The target is a levansucrase from Streptomyces, or possibly one domain of it, and the binder is a 67-residue minibinder that contacts it through two helices.

Target sequence: MTQQPMNSAPSADKATEYLEAVRGRMRADGCSLTKTTWGDHQVVLGSRSDRKLRWMATKAELFVFAAVVPEVDVRVLAGFTEWAMAFARSARGGVIGARNAASVLPALISGSVQPEAVDWAAADARLLGATVIGRPVTVETAFKGSARVTLHRGRSMYGGMFTGHVLEKAARYFP

Starting binder sequence: MKTFEELVVDPLADRYHKFVFLFDKGFKEAKKNKTVDEKKVFKTFQKIEDRMEDVFDLLEEIVDAEN

A model of the two together, with the target as the first chain:
Amino acid sequence: MTQQPMNSAPSADKATEYLEAVRGRMRADGCSLTKTTWGDHQVVLGSRSDRKLRWMATKAELFVFAAVVPEVDVRVLAGFTEWAMAFARSARGGVIGARNAASVLPALISGSVQPEAVDWAAADARLLGATVIGRPVTVETAFKGSARVTLHRGRSMYGGMFTGHVLEKAARYFP
Amino acid sequence: MKTFEELVVDPLADRYHKFVFLFDKGFKEAKKNKTVDEKKVFKTFQKIEDRMEDVFDLLEEIVDAEN
Repeated sequence: MTQQPMNSAPSADKATEYLEAVRGRMRADGCSLTKTTWGDHQVVLGSRSDRKLRWMATKAELFVFAAVVPEVDVRVLAGFTEWAMAFARSARGGVIGARNAASVLPALISGSVQPEAVDWAAADARLLGATVIGRPVTVETAFKGSARVTLHRGRSMYGGMFTGHVLEKAARYFP
Repeated sequence: MKTFEELVVDPLADRYHKFVFLFDKGFKEAKKNKTVDEKKVFKTFQKIEDRMEDVFDLLEEIVDAEN
């Protein structure tokens, strides 16, 4: 072989390395891990369930969806978020009177993240009814030699009591 | 044998969950009819939730005293 490899591979490698590290952090923190697909993208799904009396005895489910994509724009982030939240609603269970709530971190990891997608992720938590709260996450790898992680950090209208828990887990899984 | 948590805390939590469901249903209708200040409702519901967290923190003190 006489040709030098092109440097375009390092950003894809960085995103894949980041995703593998996210999987490891979720496993170490006791999440159940599985894989699924969205379109032609492989998606890592981490889930956990926690219950505290101070949460009005509510079972708080956390679903973390993480995927590497070539580029994050608003369209792909919004579509992934909508899909992940619908998935979480279905997976949550439908027992009437059940005290559960689902938080969703739909994370897209890429070397290329559009500024508008960063703004969209930072702007608000997303709601599907009163019981599924999504916080879209963008991870821009190789940003100033590191990763830039963006999500909304304010309280949601519903499920605000879970905000500290969800943000602590987001920081742990997506440093 | 039923505990204080089972007799009091659990039923109250169930009722709060139903309250949130009805609140959201009514808020969506009020938004569609443009009869409500959405920002005011958002902020006020956050205060309601803070108060309910405080209520359940106090209930937890009773539960912890029994253990």

The site consists mainly of two target loops, L53 to M56 and R155 to Y158, where exposed hydrophobic side chains lie among arginines, including the strand residues R51 and R99. All structures, and all gains or losses in binding, are computed rather than measured. Each mutant is built on and compared with the working design, meaning the best binder so far.

The first mutant carries Y16S, replacing a helix 1 tyrosine that rests against target M56. The substitution is predicted to be favorable for binding and enters the working design. Serine keeps the M56 contact, binder H17 now reaches M56 too, and binder Q46 gains a backbone hydrogen bond to target R155. The smaller side chain may let the helices settle more closely around the site.

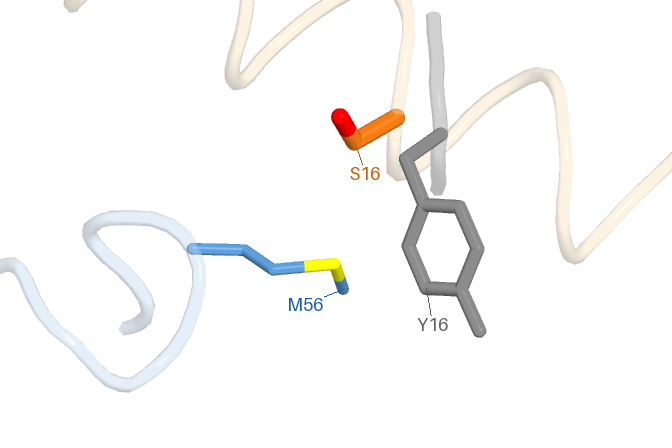
Y16S beside target M56, with the old side chain in gray, the new one in orange and target residues in blue. Throughout, dashed lines are the polar contacts of just the one model drawn; some don't hold up in repeat predictions, and the text doesn't count them.

E5D and V20T alter two helix 1 residues: E5 forms a salt bridge with target R51 and touches target L53, while V20 lies against target Y158. With this pair, the binder is expected to bind less strongly, and both are dropped. No reliable pose emerges. A shorter acid may fall short of R51, or a hydroxyl may suit the nonpolar contact poorly, but the effects cannot be separated.

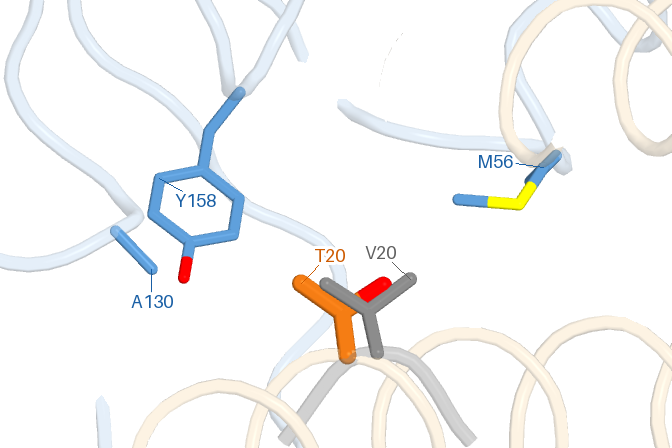
V20T with target M56, A130 and Y158.

In helix 2, F56L replaces a ring that contacts target R54 and M56. This mutant's predicted engagement with the target fades sharply, so F56 stays. Its position on the target is uncertain. Leucine is also hydrophobic, which suggests that the size or flat face of phenylalanine matters here.

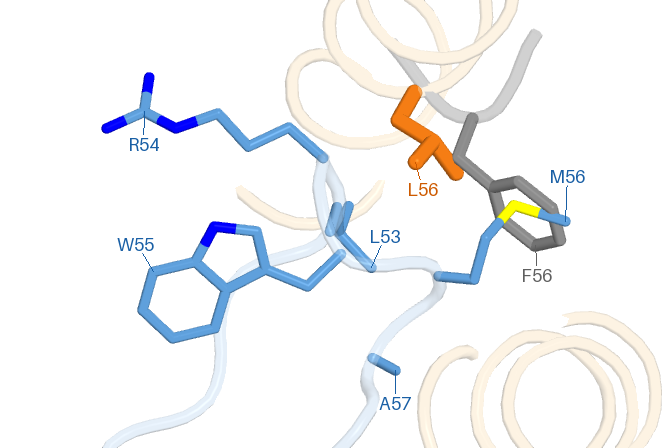
F56L next to the target segment from L53 to A57.

D14L changes a helix 1 aspartate that pairs with target R99. It is predicted to be unfavorable for binding and is not kept. The complex cannot be modelled with confidence, and the likely cost is the salt bridge, which leucine cannot form.

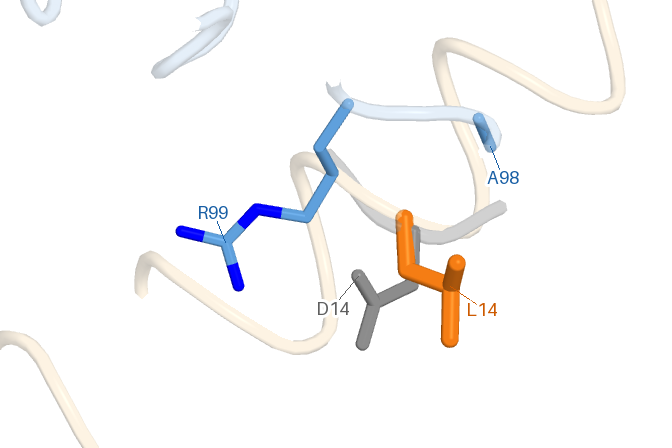
D14L near target A98 and R99.

V20A and F27D come together in helix 1, where V20 touches target Y158 and F27 touches target M157. The edited binder is expected to bind far less strongly and is discarded. There is no dependable pose to inspect. Both substitutions remove nonpolar surface, and aspartate would put a charge beside methionine, so either could contribute.

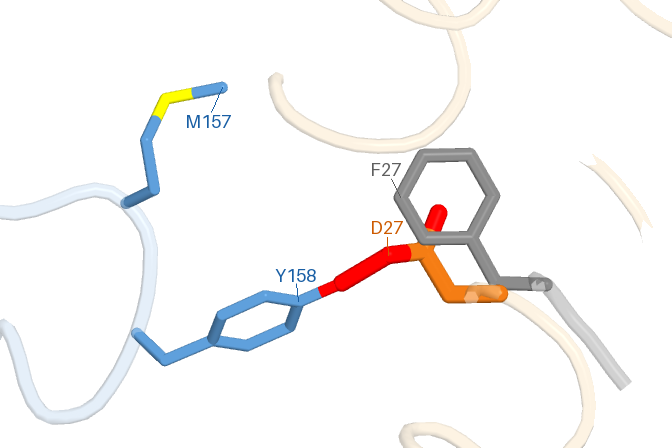
F27D with target M157 and Y158.

F42L replaces a helix 2 ring that also leans on target M157. Modelled engagement weakens, and F42 is retained. The mutant has no well-defined placement, so contacts cannot explain the loss; leucine may simply fit this spot poorly.

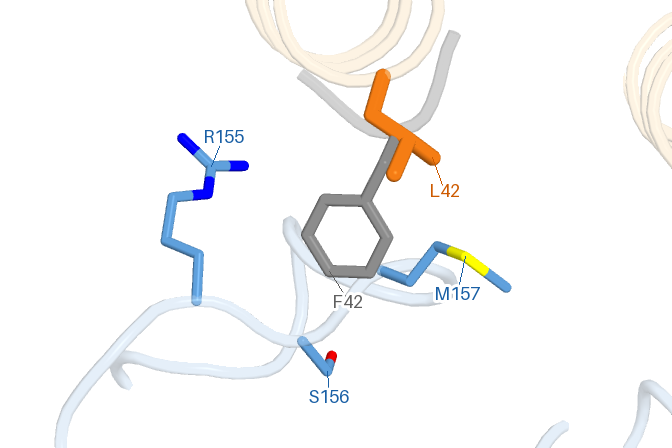
F42L beside target R155, S156 and M157.

D24R reverses the charge of a helix 1 residue that touches target A130 and Y158 and hydrogen-bonds to the latter. The substitution is predicted to be highly favorable and joins the working design. Arginine lies along Y158 and donates a hydrogen bond to the backbone of target M157. Binder V20 shifts from Y158 to target M56 and binder F56 gains target L53, while binder F45 leaves Y158 and the Q46 hydrogen bond disappears. This loop may prefer a larger side chain to a short acid, even though the site is rich in arginine.

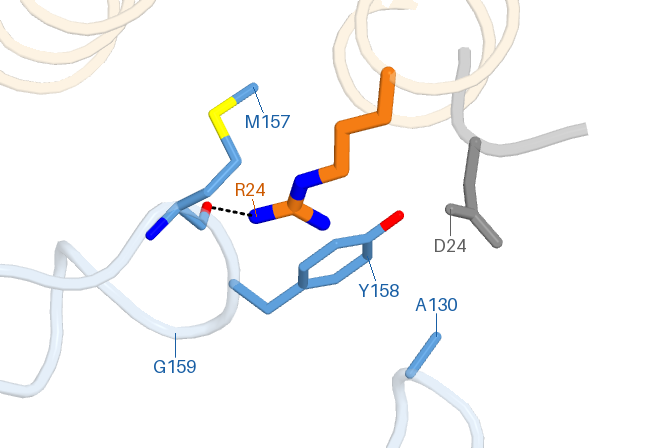
D24R with target A130, M157, Y158 and G159.

The next mutant combines D10E and E53M. Binder D10, in helix 1, has a salt bridge and a backbone hydrogen bond with target R99. Binder E53, in helix 2, contacts target R54 and M161 and forms a salt bridge with R54. With both substitutions, the binder is expected to bind more strongly, and both are carried forward. E10 bridges target R51 and R99 without the backbone bond, and M53 keeps the R54 and M161 contacts without the charge pair. Binder V63 loses touch with target L53. Glutamate's reach and methionine's flexible nonpolar chain are both plausible benefits, but neither is isolated.

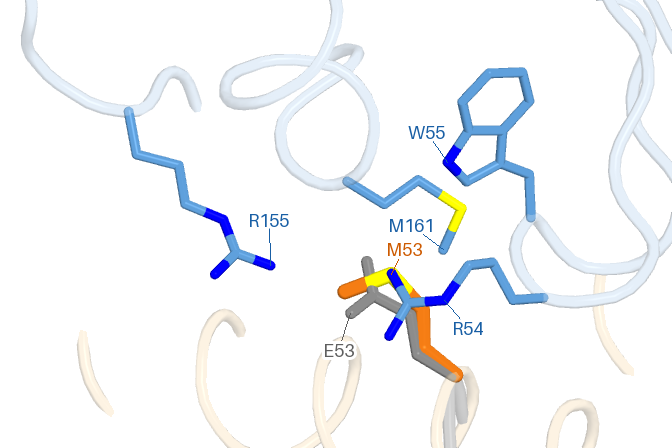
E53M among target R54, W55, R155 and M161.

E10D and M53Y revisit these positions, shortening the acid that spans target R51 and R99 and replacing the methionine against target R54 and M161. Predicted engagement falls steeply, and the working design is unchanged. No trustworthy pose is obtained. Because aspartate was compatible with a defined interface earlier, the bulky tyrosine is the stronger suspect, though the pair does not prove it.

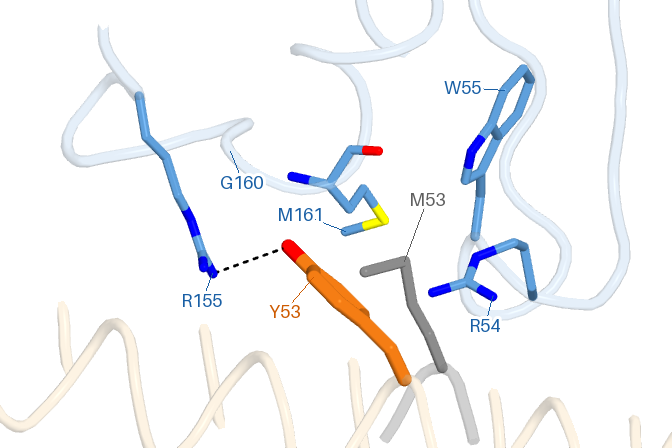
M53Y with target R54, W55, R155, G160 and M161.

V9I enlarges a helix 1 residue that only grazes target L53, and the accompanying M53L again replaces the binder's contact with target R54 and M161. The combination is predicted to be very unfavorable and is rejected. The docking is uncertain. Branched leucine may not fit where methionine does, or isoleucine may crowd the target.

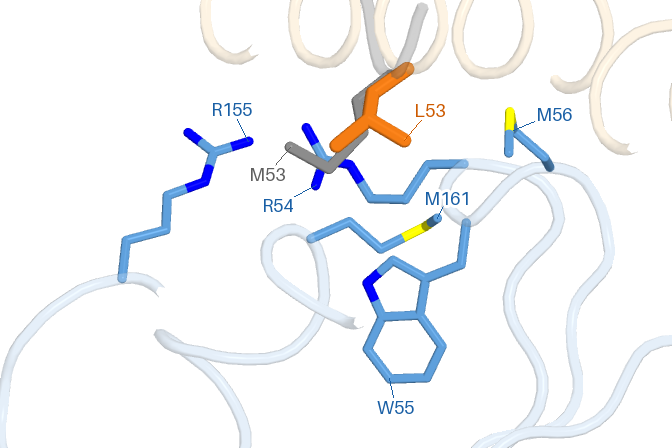
M53L with target R54, W55, M56, R155 and M161.

F27A and F56N remove a ring from each helix: F27 meets target M157, and F56 now covers target L53, R54 and M56. This binder is expected to bind much less strongly, so both phenylalanines remain. No convincing complex is modelled. Hydrophobic contact is probably lost at both loops, consistent with the result for F56L, although the share due to F27A is unknown.

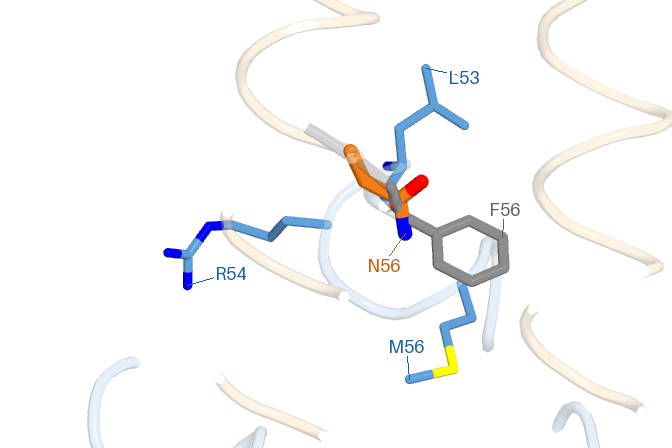
F56N beside target L53, R54 and M56.

R24H is paired with E60Q. Binder R24 contacts target Y158 and bonds to the target M157 backbone, while binder E60, in helix 2, touches target L53. Engagement is predicted to intensify, and both substitutions enter the working design. H24 gives up the hydrogen bond but nestles against M157 and Y158, Q60 keeps the L53 contact, and binder E49 gains target G160. A compact ring may suit this loop, and a neutral amide may suit the neighboring leucine. The credit cannot be divided, but the arginine's charge and hydrogen bond appear dispensable.

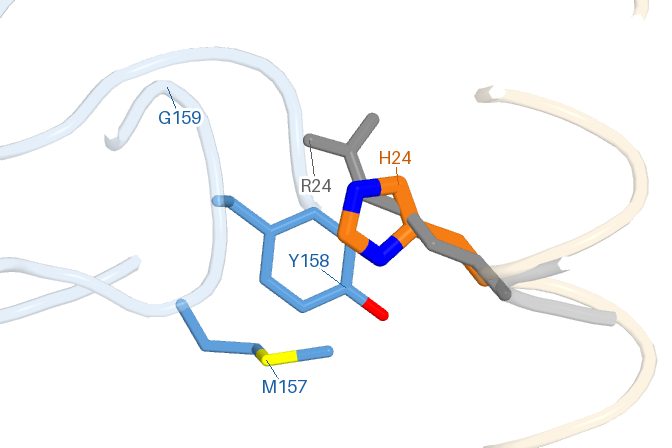
R24H with target M157, Y158 and G159.

L59H changes a helix 2 residue that has no persistent contact with the target. It is predicted to be unfavorable for binding and is set aside. Histidine makes no lasting contact either, yet binder H24 loses target M157 and binder E49 loses target G160. The effect is presumably indirect, perhaps through altered packing between the binder's helices.

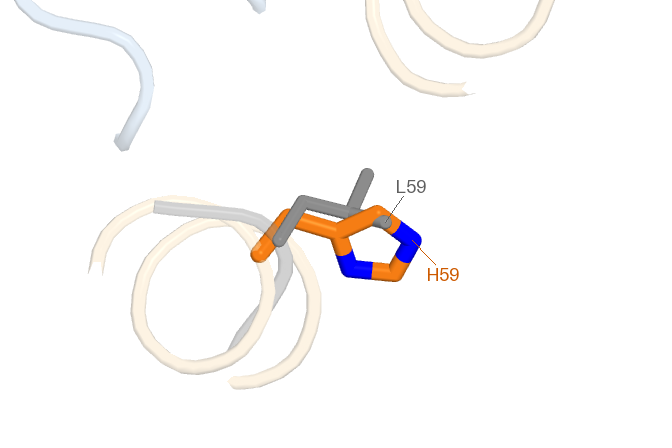
L59H, with no target residue close enough to be drawn.

F45K replaces a helix 2 ring that sits against target M157. The mutant is expected to bind about as strongly, and the working design keeps F45. Lysine still touches M157 and adds a hydrogen bond to its backbone, but binder F23 and H24 lose contact with that residue. The polar gain may offset the lost packing.

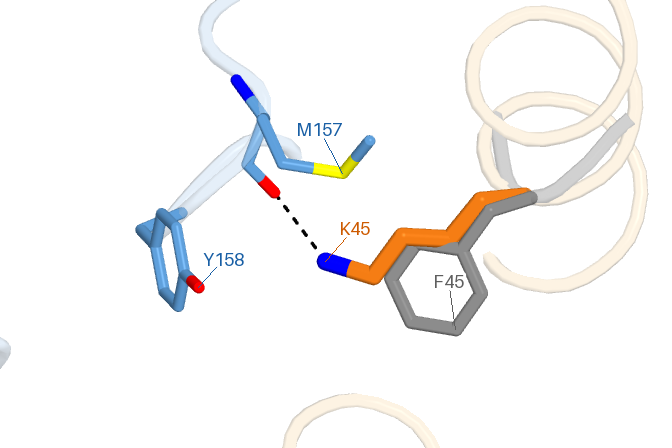
F45K beside target M157 and Y158.

F42V alters the binder phenylalanine that now contacts target S156 and M157. Modelled engagement remains about steady, and the substitution is not adopted. Valine retains only the M157 contact. A ring therefore seems unnecessary here. The contacts do not explain why leucine fared worse, and that mutant was built on an earlier working design.

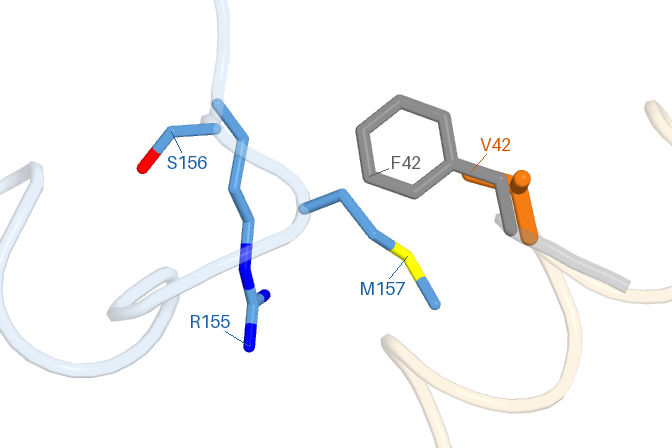
F42V with target R155, S156 and M157.

E10L and V20L place leucines in helix 1, where E10 pairs with target R51 and R99 and V20 touches target M56. Together they are predicted to be unfavorable, and neither is kept. L10 only brushes target R51, L53 and A57, while L20 maintains the M56 contact. Binder A13 moves from R99 to M56, and binder E5 gains L53. The lost salt bridges are the likeliest cause, although V20L may contribute.

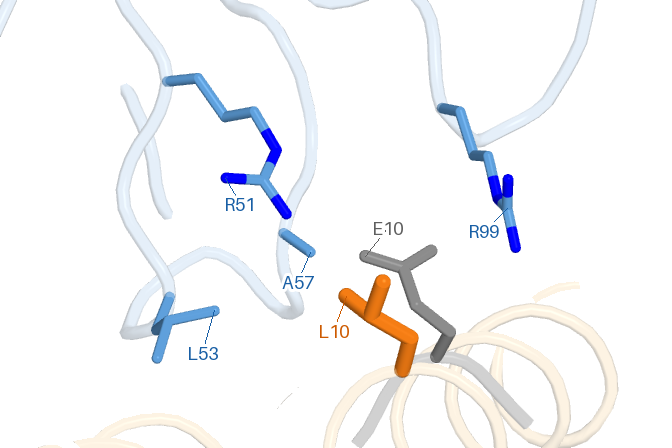
E10L with target R51, L53, A57 and R99.

The best design overall is the one reached with R24H and E60Q. Relative to the start it carries D10E, Y16S, D24H, E53M and E60Q, and it is predicted to bind far better, with a confidently modelled interface.

Final binder sequence: MKTFEELVVEPLADRSHKFVFLFHKGFKEAKKNKTVDEKKVFKTFQKIEDRMMDVFDLLQEIVDAEN

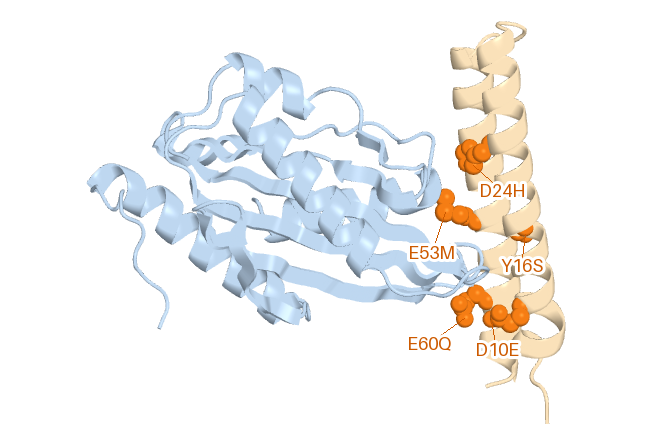
The whole final complex, with the target in pale blue, the binder in pale orange and side chains that differ from the start as orange spheres.

The predictions favor a binder that covers both target loops with largely nonpolar side chains and meets the surrounding arginines with acids. At target L53, R54 and M56, they favor phenylalanine at binder position 56 and a small residue such as serine at 16, supported by binder V9, H17, V20, M52 and Q60. Binder M53 lies against target R54 and M161, although it was only tested alongside other substitutions. Around target M157 and Y158, the favored arrangement uses binder F23, F27, F42 and F45, with histidine or arginine rather than aspartate at 24. Valine at 42 and lysine at 45 are tolerated without gain.

Among the binder's acids, E5 and E10 pair with target R51, E10 and D14 with R99, E49 and D50 with R155, and D57 with R54. The predictions argue against replacing the acids at binder positions 10 and 14 with leucine, shrinking F56, or introducing leucine at 42 or histidine at 59. More tentatively, since the evidence comes from paired substitutions, they also disfavor changing binder V20, removing the ring at 27, and placing tyrosine or leucine at 53.